Binder residues against ClpS: notes on one minibinder series

Target, the ATP-dependent Clp protease adapter protein ClpS from Bacteria: MIVAESTPRQKQSPQTAAQTQPAEAWRVVVLNDPVNRMSYVVMVLRRVFGFDEPRARQHMLQVHEQGRSIVWTGTREQAEAHLFSLHQWHLTAIIQADETS
Starting binder, a 91-residue minibinder: GLLRLEVAAFVKDDNGEEQFINSEVPGVREENIVETIKKAYSDKGFVLLSVKAKPGKKEIMYDTEIHPKSDPSKVFSGFVIATPDPNDNNQ

Folding the sequences together gives this model.
Amino acid sequence: MIVAESTPRQKQSPQTAAQTQPAEAWRVVVLNDPVNRMSYVVMVLRRVFGFDEPRARQHMLQVHEQGRSIVWTGTREQAEAHLFSLHQWHLTAIIQADETS
Amino acid sequence: GLLRLEVAAFVKDDNGEEQFINSEVPGVREENIVETIKKAYSDKGFVLLSVKAKPGKKEIMYDTEIHPKSDPSKVFSGFVIATPDPNDNNQ
């Protein structure tokens, strides 16, 4: 029994490069927290992200009214650093990959 | 019903370093909001220069301007958040 295997696959590499997005985007999301006062949230956002006061207040109101606010987007490494900082300030927060299915 | 006010601001101390001040006042009647804001800042050593209400749904937000009693030339921005007092109505 002779088996010959000369079925070279069609290369899709040139036009089917991996699902590489041009920019990696991870969201840092602050969540509503019944323990932390709203004014404290404003203070933390200003100190962690350098927002001016109107911007920090806007994010705090989104958290209060909508349960969450996206406060930063960027690389996973930087998002993880921000998450760590927010947790050190005792805010409730998560990170999420910002990928479209 | 009664409100709970959070009266806050970012100010600078004598070394030029930013400080966050805040105070909470429970049991505030709606007609007493401005006087409560004035007193809360005054207790911290600041004079209320202006207050501007922003429209809201379940809470009321104010933008404020304040200055230290000791130096009227140093104007800082503050904010106030008024929410329903959870201790209102004994329940």
């Amino acid at each position: 029994m002779i088996v010959a295997e000369s079925t070279p696959r069609q290369k899709q590499s040139p036009q089917t490069a991996a699902q590489t997005q041009p920019a990696e985007a991870w969201r840092v999301v602050v969540l509503n927290d019944p323990v932390n006062r709203m004014s404290y949230v404003v203070m933390v956002l200003r100190r962690v992200f350098g927002f001016d006061e109107p911007r920090a207040r806007q994010h705090m109101l989104q958290v209060h009214e909508q349960g969450r606010s996206i406060v930063w987007t960027g690389t996973r490494e930087q998002a993880e650093a921000h998450l760590f900082s927010l947790h050190q300030w005792h805010l409730t927060a998560i990170i999420q990959a910002d990928e479209t299915s | 019903g009664l409100l709970r006010l959070e009266v806050a601001a970012f100010v600078k101390d004598d070394n030029g370093e930013e400080q966050f001040i805040n105070s909470e006042v429970p049991g505030v009647r709606e007609e007493n909001i401005v006087e409560t804001i004035k007193k809360a800042y005054s207790d911290k050593g600041f004079v209320l220069l202006s207050v501007k209400a922003k429209p809201g749904k379940k809470e009321i937000m104010y933008d404020t301007e304040i200055h230290p009693k000791s130096d009227p030339s140093k104007v800082f921005s503050g904010f106030v958040i008024a929410t329903p007092d959870p201790n209102d109505n004994n329940q």

ClpS is an adapter that hands certain protein substrates to the Clp protease. Everything below, the structures and the verdicts on binding alike, came from computation; nothing was measured at the bench.

The site on ClpS was mostly helical. It included a greasy patch made by Met38, Val42, Met43, Met60 and Leu61, with Ser39 and Tyr40 close by. Around this patch lay a strongly basic group, Arg37, Arg46, Arg47 and Arg57, and a few other polar residues, Glu53, His64 and Glu65. Arg37 sat in a loop and the rest in helices.

The starting binder met this surface mainly with its strands. On strand 1, Arg4 lay near target Arg37, Glu6 hydrogen-bonded to Ser39, and Phe10 reached Val42, Met43, Arg46 and Glu53. On strand 2, Glu18 paired with Arg46, Phe20 covered Ser39 and Met43, Asn22 hydrogen-bonded to Ser39, and Glu24 paired with Arg37. Lys54 on strand 3 lay near Arg57. Glu59, in a loop, met Leu61 and His64 and sat close to Glu65. On strand 4, Met61 touched Arg57 and Asp63 formed a salt bridge with it. On strand 5, Phe79 and Ile81 filled the greasy patch. Each design below was compared with the parent sequence, meaning the best one found up to that point.

The first design carried methionine 61 to glutamate. Met61, on strand 4 of the binder, rested against target Arg57, a nonpolar side chain beside a positive charge. The edit was predicted to be beneficial, by a plain margin, and it was carried forward. In the model, Glu61 formed a salt bridge with Arg57 and also touched Leu61 of the target. The likely reason is charge: an acid suits an arginine better than a thioether does.

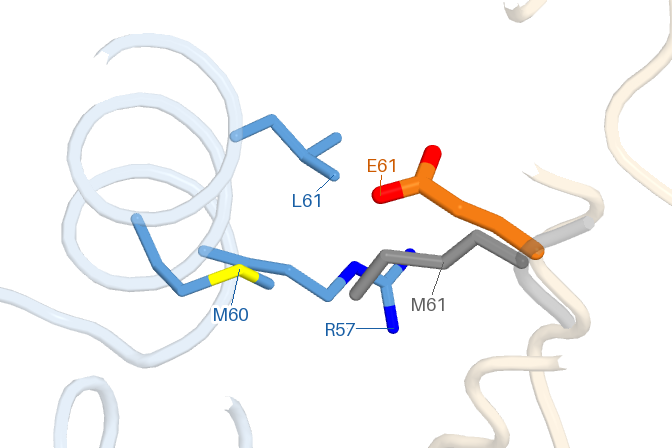
Close-up of methionine 61 to glutamate, with the old side chain in gray, the new one in orange and target residues Arg57, Met60 and Leu61 in blue. Each close-up shows one of several predicted models, with close polar atoms joined by dashes; the discussion ignores those that don't recur across predictions.

The next edit was phenylalanine 79 to tryptophan. Phe79, on strand 5, lay against target Ser39, Val42, Glu53 and Arg57, in the middle of the site. This design ranked far lower than the parent sequence, and the edit was dropped. The prediction did not settle on a trustworthy placement, so there were no new contacts to read. Tryptophan is larger than phenylalanine, and the space here may not have had room for it.

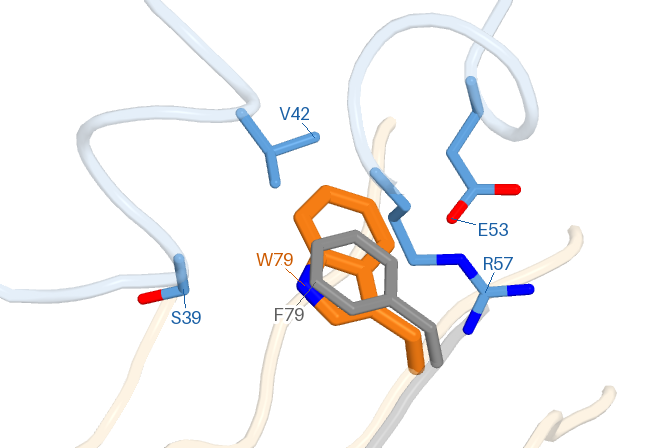
Close-up of phenylalanine 79 to tryptophan, with target residues Ser39, Val42, Glu53 and Arg57.

Isoleucine 81 to glycine came next. Ile81, also on strand 5, pressed its branched side chain against target Met38 and Met60. The edit was predicted to be severely damaging, and the parent sequence stood. No reliable bound arrangement came out of the model. Glycine has no side chain to offer the two methionines, so the loss of greasy contact probably accounts for much of the drop.

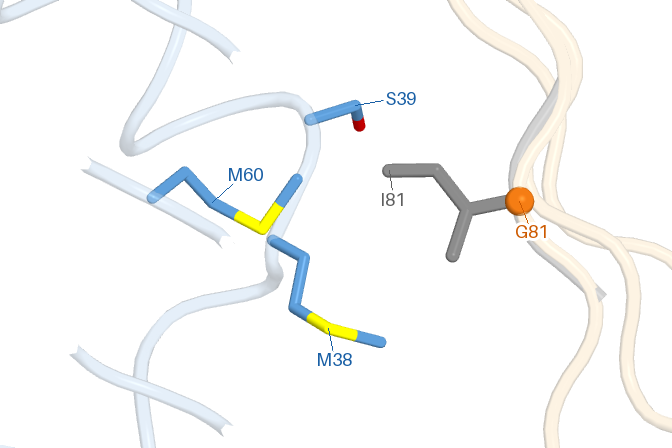
Close-up of isoleucine 81 to glycine, the variant laid onto the earlier design's pose, with target residues Met38, Ser39 and Met60.

The following design had glutamate 6 to leucine. Glu6, on strand 1, did several jobs at once: it lay against target Arg37, Met38 and Ser39, and its side chain hydrogen-bonded to Ser39 and to the backbone of Met38 and Ser39. With leucine, the modelled interface deteriorated sharply, and Glu6 was retained. The binder's position on the target was too uncertain to interpret. Leucine can neither form those hydrogen bonds nor answer the charge of Arg37, which probably outweighed any gain in greasiness.

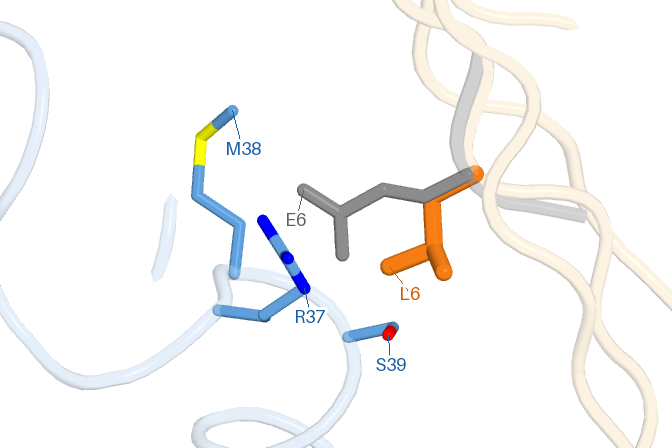
Close-up of glutamate 6 to leucine, the variant laid onto the earlier design's pose, with target residues Arg37, Met38 and Ser39.

Two edits were then made together: glutamate 59 to aspartate and phenylalanine 79 to tyrosine. Glu59, in a loop, touched and hydrogen-bonded to target His64, while Phe79 held its central place against Ser39, Val42, Glu53 and Arg57. The pair was predicted to be strongly deleterious, and neither edit was kept. The model offered no dependable pose. Aspartate is shorter than glutamate, and tyrosine adds a polar hydroxyl; either change could have hurt, and this design cannot tell them apart.

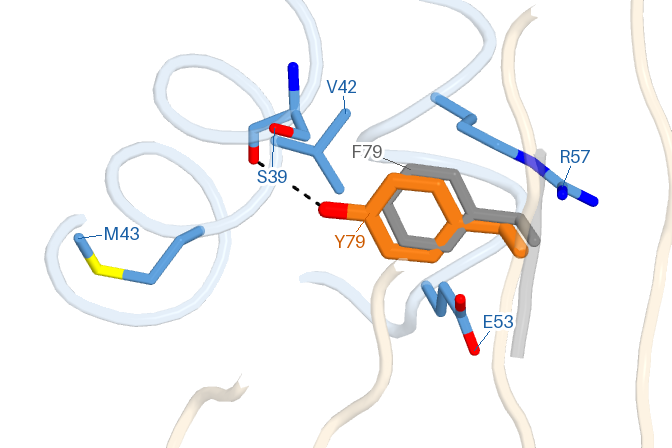
Close-up of phenylalanine 79 to tyrosine, with target residues Ser39, Val42, Met43, Glu53 and Arg57.

Next came glutamate 18 to valine. Glu18, on strand 2, formed a salt bridge with target Arg46. The valine design was inferior by a wide margin in the predictions, and Glu18 stayed. Confidence in the complex was lost, leaving no contacts to compare. Valine carries no charge, so the likeliest cause is that Arg46 was left without its acidic partner.

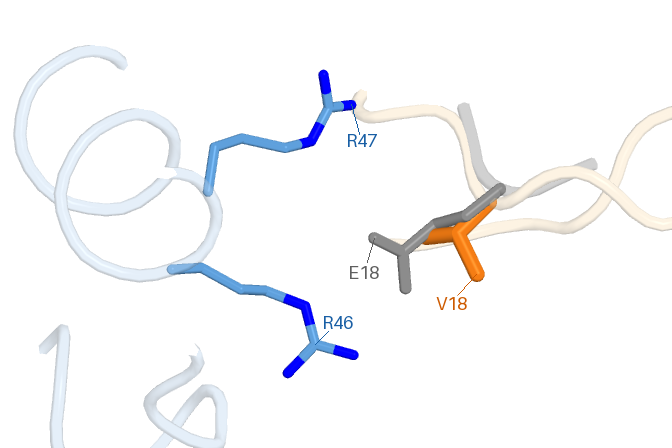
Close-up of glutamate 18 to valine, the variant laid onto the earlier design's pose, with target residues Arg46 and Arg47.

Position 61 was then revisited with glutamate 61 to tyrosine. In the parent sequence Glu61 held a salt bridge with target Arg57 and touched Leu61. The tyrosine version ranked lower, plainly though not drastically, and glutamate was kept. This time the complex could be read: Tyr61 hydrogen-bonded to target Glu53 and lay against Glu53 and Arg57. Elsewhere, Glu18 lost its salt bridge with Arg46, Glu24 lost its packing against Arg37, Arg4 was no longer close to Arg37, and Asp63 came near the like-charged Glu53. An uncharged ring probably could not make up for the lost ion pair with Arg57.

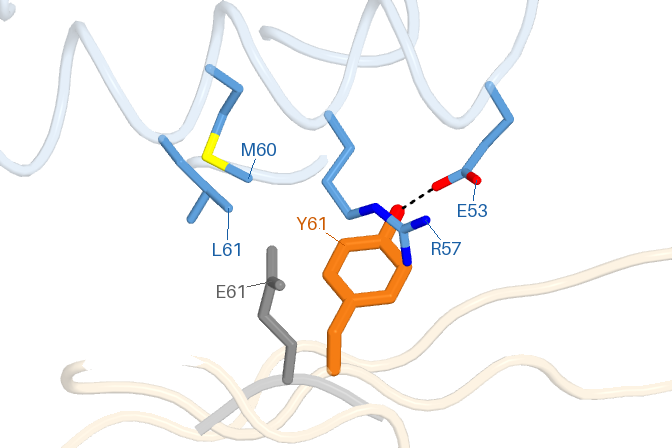
Close-up of glutamate 61 to tyrosine, with target residues Glu53, Arg57, Met60 and Leu61.

Phenylalanine 79 to glycine followed. The ring being removed was the one resting on target Ser39, Val42, Glu53 and Arg57. The edit was predicted to be heavily damaging, and Phe79 remained. No firm placement emerged. Removing the whole side chain probably left a gap at the centre of the interface.

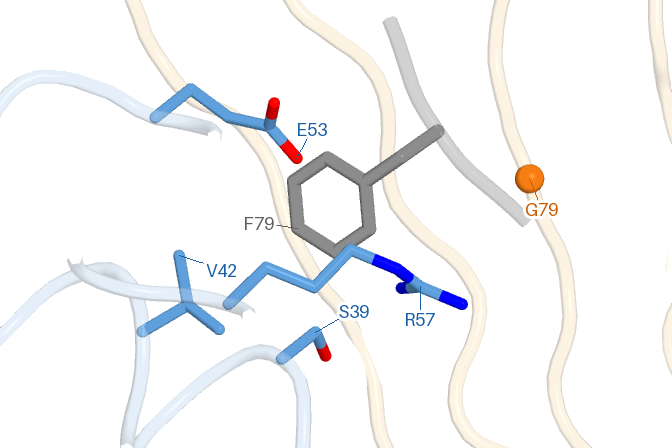
Close-up of phenylalanine 79 to glycine, with target residues Ser39, Val42, Glu53 and Arg57.

The next design had arginine 4 to phenylalanine. Arg4, near the start of strand 1, sat close to target Arg37, one positive charge facing another. The modelled interface improved by a plain margin, and Phe4 joined the parent sequence. Phe4 now lay directly against Arg37. The probable reason is that a repulsive pairing was gone, and an aromatic ring can sit comfortably beside an arginine.

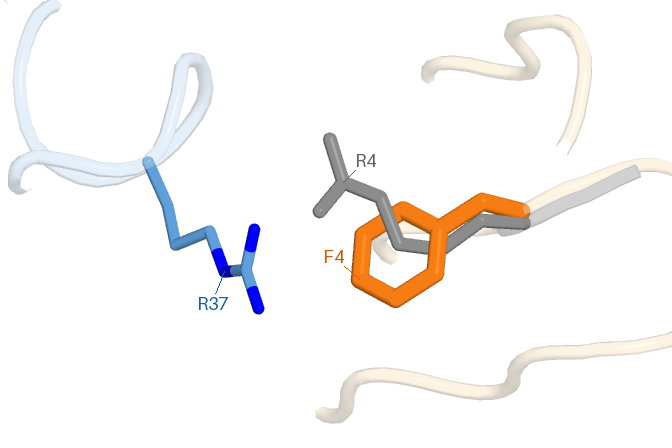
Close-up of arginine 4 to phenylalanine, with target residue Arg37.

Phenylalanine 20 to serine was tried after that. Phe20, on strand 2, covered target Ser39 and Met43. The design ranked far below the parent sequence, and the edit was discarded. The predicted complex was not dependable enough to list contacts. Serine is small and polar, a poor stand-in for a ring that had been covering a methionine.

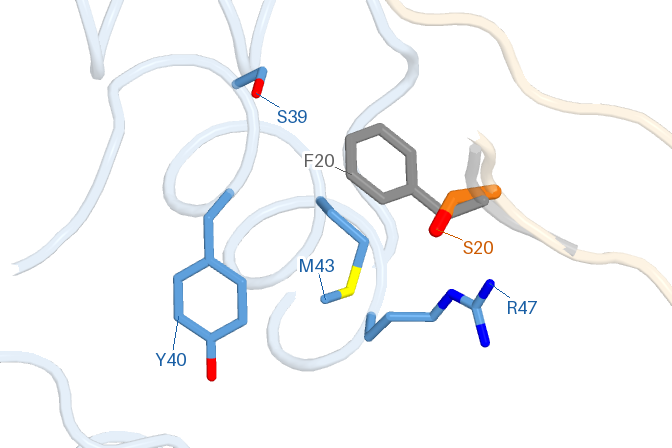
Close-up of phenylalanine 20 to serine, the variant laid onto the earlier design's pose, with target residues Ser39, Tyr40, Met43 and Arg47.

Position 6 came up once more, as glutamate 6 to lysine. The glutamate was still touching target Arg37, Met38 and Ser39 and making its hydrogen bonds to Ser39 and to the backbone of Met38 and Ser39. Lysine was predicted to be strongly deleterious, and glutamate stayed. The model could not place the binder convincingly. Lysine reverses the charge beside Arg37, so repulsion is a likely part of the explanation.

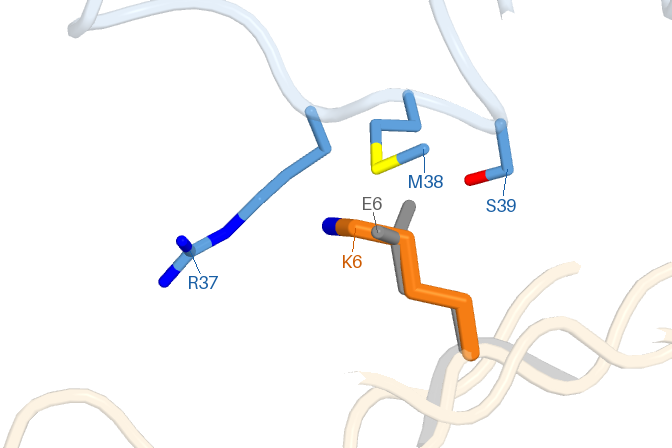
Close-up of glutamate 6 to lysine, the variant laid onto the earlier design's pose, with target residues Arg37, Met38 and Ser39.

The next edit was glutamate 59 to valine. By this stage the loop residue Glu59 had no lasting contact with the target. The edit was predicted to be advantageous, to a plain degree, and it was carried forward. Val59 settled against target Leu61 and His64, while Phe10 lost its contact with Glu53. A nonpolar side chain probably suits the neighbourhood of Leu61 better than a charged one.

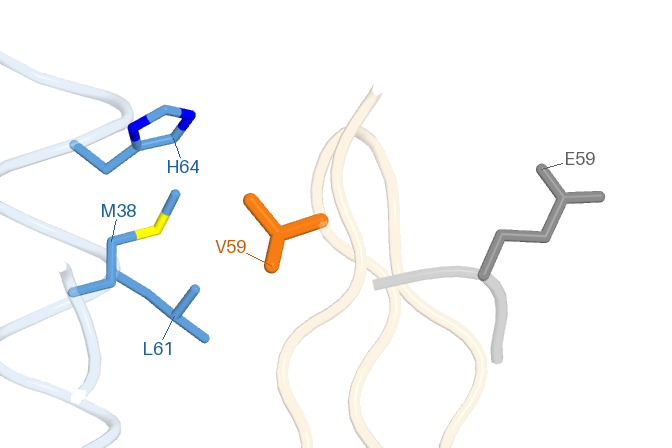
Close-up of glutamate 59 to valine, the old binder laid onto the new pose, with target residues Met38, Leu61 and His64.

Phenylalanine 10 to tyrosine was a small change on paper, adding a single hydroxyl. Phe10, on strand 1, rested on target Val42, Met43 and Arg46. The prediction was much worse than for the parent sequence, and Phe10 was kept. No credible pose was returned. The extra polar group may have been unwelcome against Val42 and Met43, though without a pose this is only a guess.

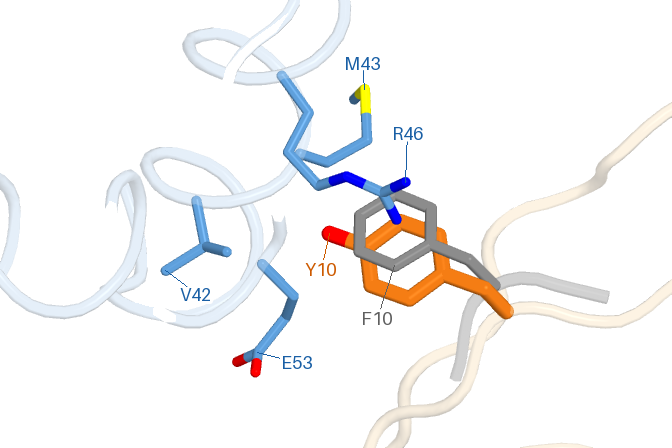
Close-up of phenylalanine 10 to tyrosine, with target residues Val42, Met43, Arg46 and Glu53.

Another pair came next: glycine 56 to glutamine and asparagine 89 to aspartate. Both residues were in loops, and neither had a steady contact with the target. Together they were predicted to be beneficial, again by a plain margin, and both were carried forward. Gln56 now touched target Leu61, and its neighbours joined in, Lys57 against Glu65 and Lys58 against His64 and Glu65. Val59 gave up its contact with Leu61, and Asp89 still touched nothing. The new contacts cluster around position 56, and the lysines suit the acidic Glu65, but the two edits were never separated, so the gain belongs to the pair.

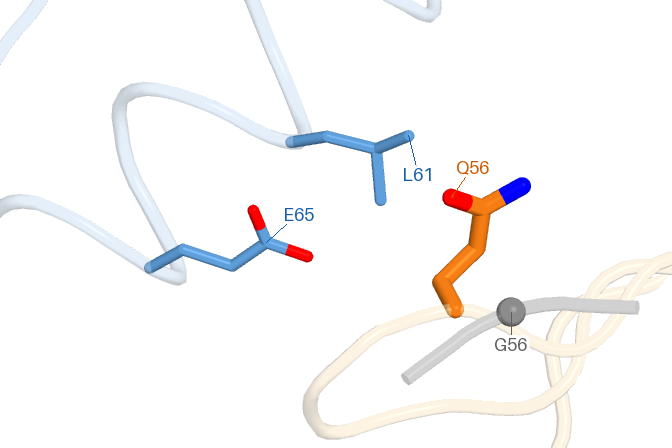
Close-up of glycine 56 to glutamine, with target residues Leu61 and Glu65.

Phenylalanine 79 to leucine tested a side chain that was still greasy but not aromatic. The ring was in its usual place against target Ser39, Val42, Glu53 and Arg57. The leucine design was far inferior in the predictions, and Phe79 stayed. The model gave no pose worth reading. Leucine is smaller and lacks a flat ring, so greasiness alone was apparently not enough here.

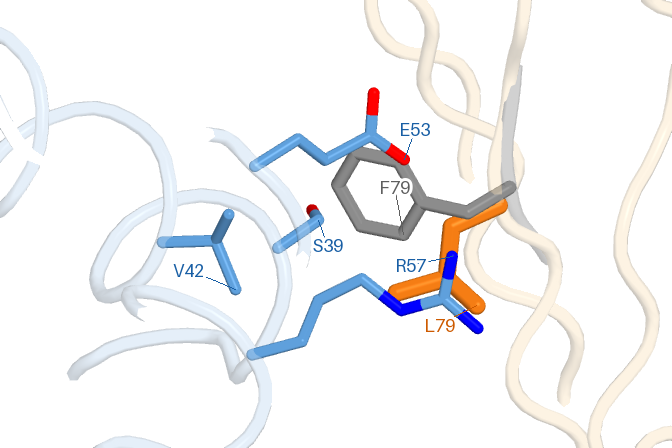
Close-up of phenylalanine 79 to leucine, the variant laid onto the earlier design's pose, with target residues Ser39, Val42, Glu53 and Arg57.

Phenylalanine 4 to tryptophan exchanged one aromatic ring for a larger one. Phe4 lay against target Arg37. The edit was predicted to be deleterious, plainly but not severely, and Phe4 was retained. Trp4 touched the same arginine, so the listed contacts do not explain the drop.

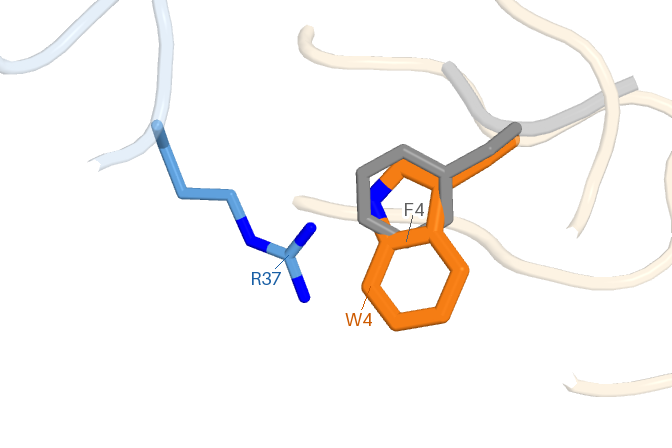
Close-up of phenylalanine 4 to tryptophan, with target residue Arg37.

Phenylalanine 4 to arginine restored the original residue in the improved background. The contact at stake was the same one, the ring against target Arg37. The design ranked lower by a plain margin, and phenylalanine was kept. Arg4 was once more near Arg37 with a matching charge, and repulsion is the simplest reading, in line with the earlier swap in the other direction.

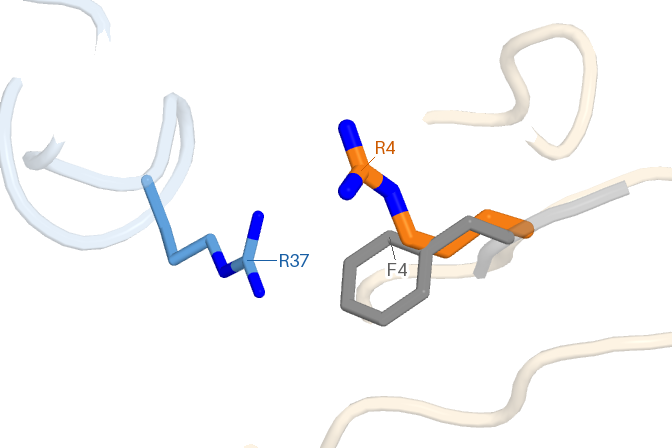
Close-up of phenylalanine 4 to arginine, with target residue Arg37.

The last design combined phenylalanine 20 to leucine with glutamine 56 to leucine. Phe20 covered target Ser39 and Met43, and Gln56 touched Leu61. The pair was predicted to be highly damaging, and neither edit was kept. Yet both leucines touched the same target residues as before. Nearby, Lys57 lost its contact with Glu65, and Glu61 moved its packing from Leu61 to Arg57. These shifts seem too small to explain so large a fall, and the design does not show which leucine was responsible.

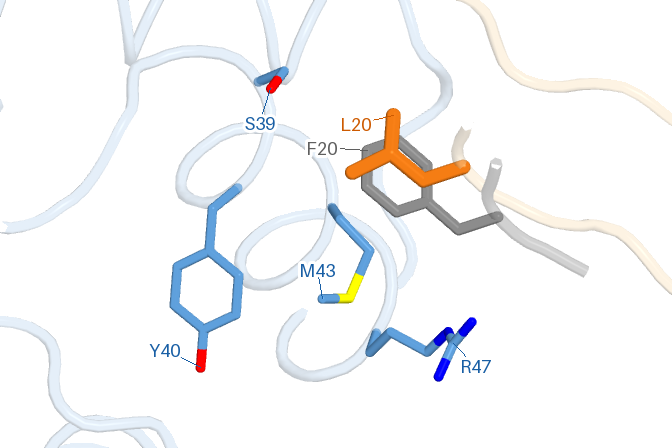
Close-up of phenylalanine 20 to leucine, with target residues Ser39, Tyr40, Met43 and Arg47.

The best design overall was therefore the parent sequence left standing after that comparison. It differed from the starting binder by Phe4, Gln56, Val59, Glu61 and Asp89, and it was predicted to be far superior to it, with a confidently modelled interface.
Best design: GLLFLEVAAFVKDDNGEEQFINSEVPGVREENIVETIKKAYSDKGFVLLSVKAKPQKKVIEYDTEIHPKSDPSKVFSGFVIATPDPNDDNQ

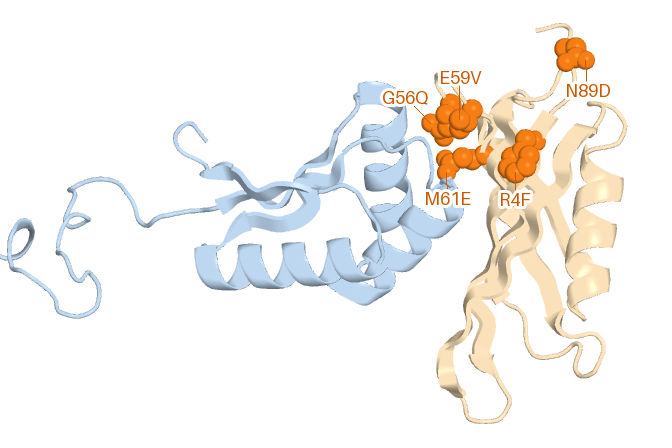
The whole final complex, with the target in pale blue, the binder in pale orange and the side chains that differ from the start shown as orange spheres.

Taken together, the predictions favor a binder that gives this face of ClpS two things, aromatic or greasy side chains for its nonpolar patch and acids for its arginines. Position 79 carried the centre of the interface and favored phenylalanine: tryptophan, glycine and leucine each fell far behind, as did tyrosine, though that was tested only alongside another edit. Position 10 favored phenylalanine over tyrosine. Position 20 favored phenylalanine over serine, while leucine there remains in doubt because it was tried only in a pair. Position 81 needed a greasy side chain for Met38 and Met60; glycine was the only replacement tried.

Among the acids, Glu6 appeared to matter both for its charge near Arg37 and for its hydrogen bonds around Ser39, and neither leucine nor lysine could replace it. Glu18 was favored opposite Arg46, and Glu61 opposite Arg57, where it outranked both methionine and tyrosine. At position 4, phenylalanine against Arg37 was favored over arginine and, for reasons the contacts do not show, over tryptophan. Near Leu61, valine at position 59 was favored over glutamate. Glutamine 56 and aspartate 89 helped as a pair, with their separate shares unknown.

What to avoid follows from the same comparisons: positive charge facing Arg37, loss of the acids that meet the arginines, and trimming or resizing the ring at position 79. Asn22, Glu24, Lys54 and Asp63 were never changed, so their importance remains untested.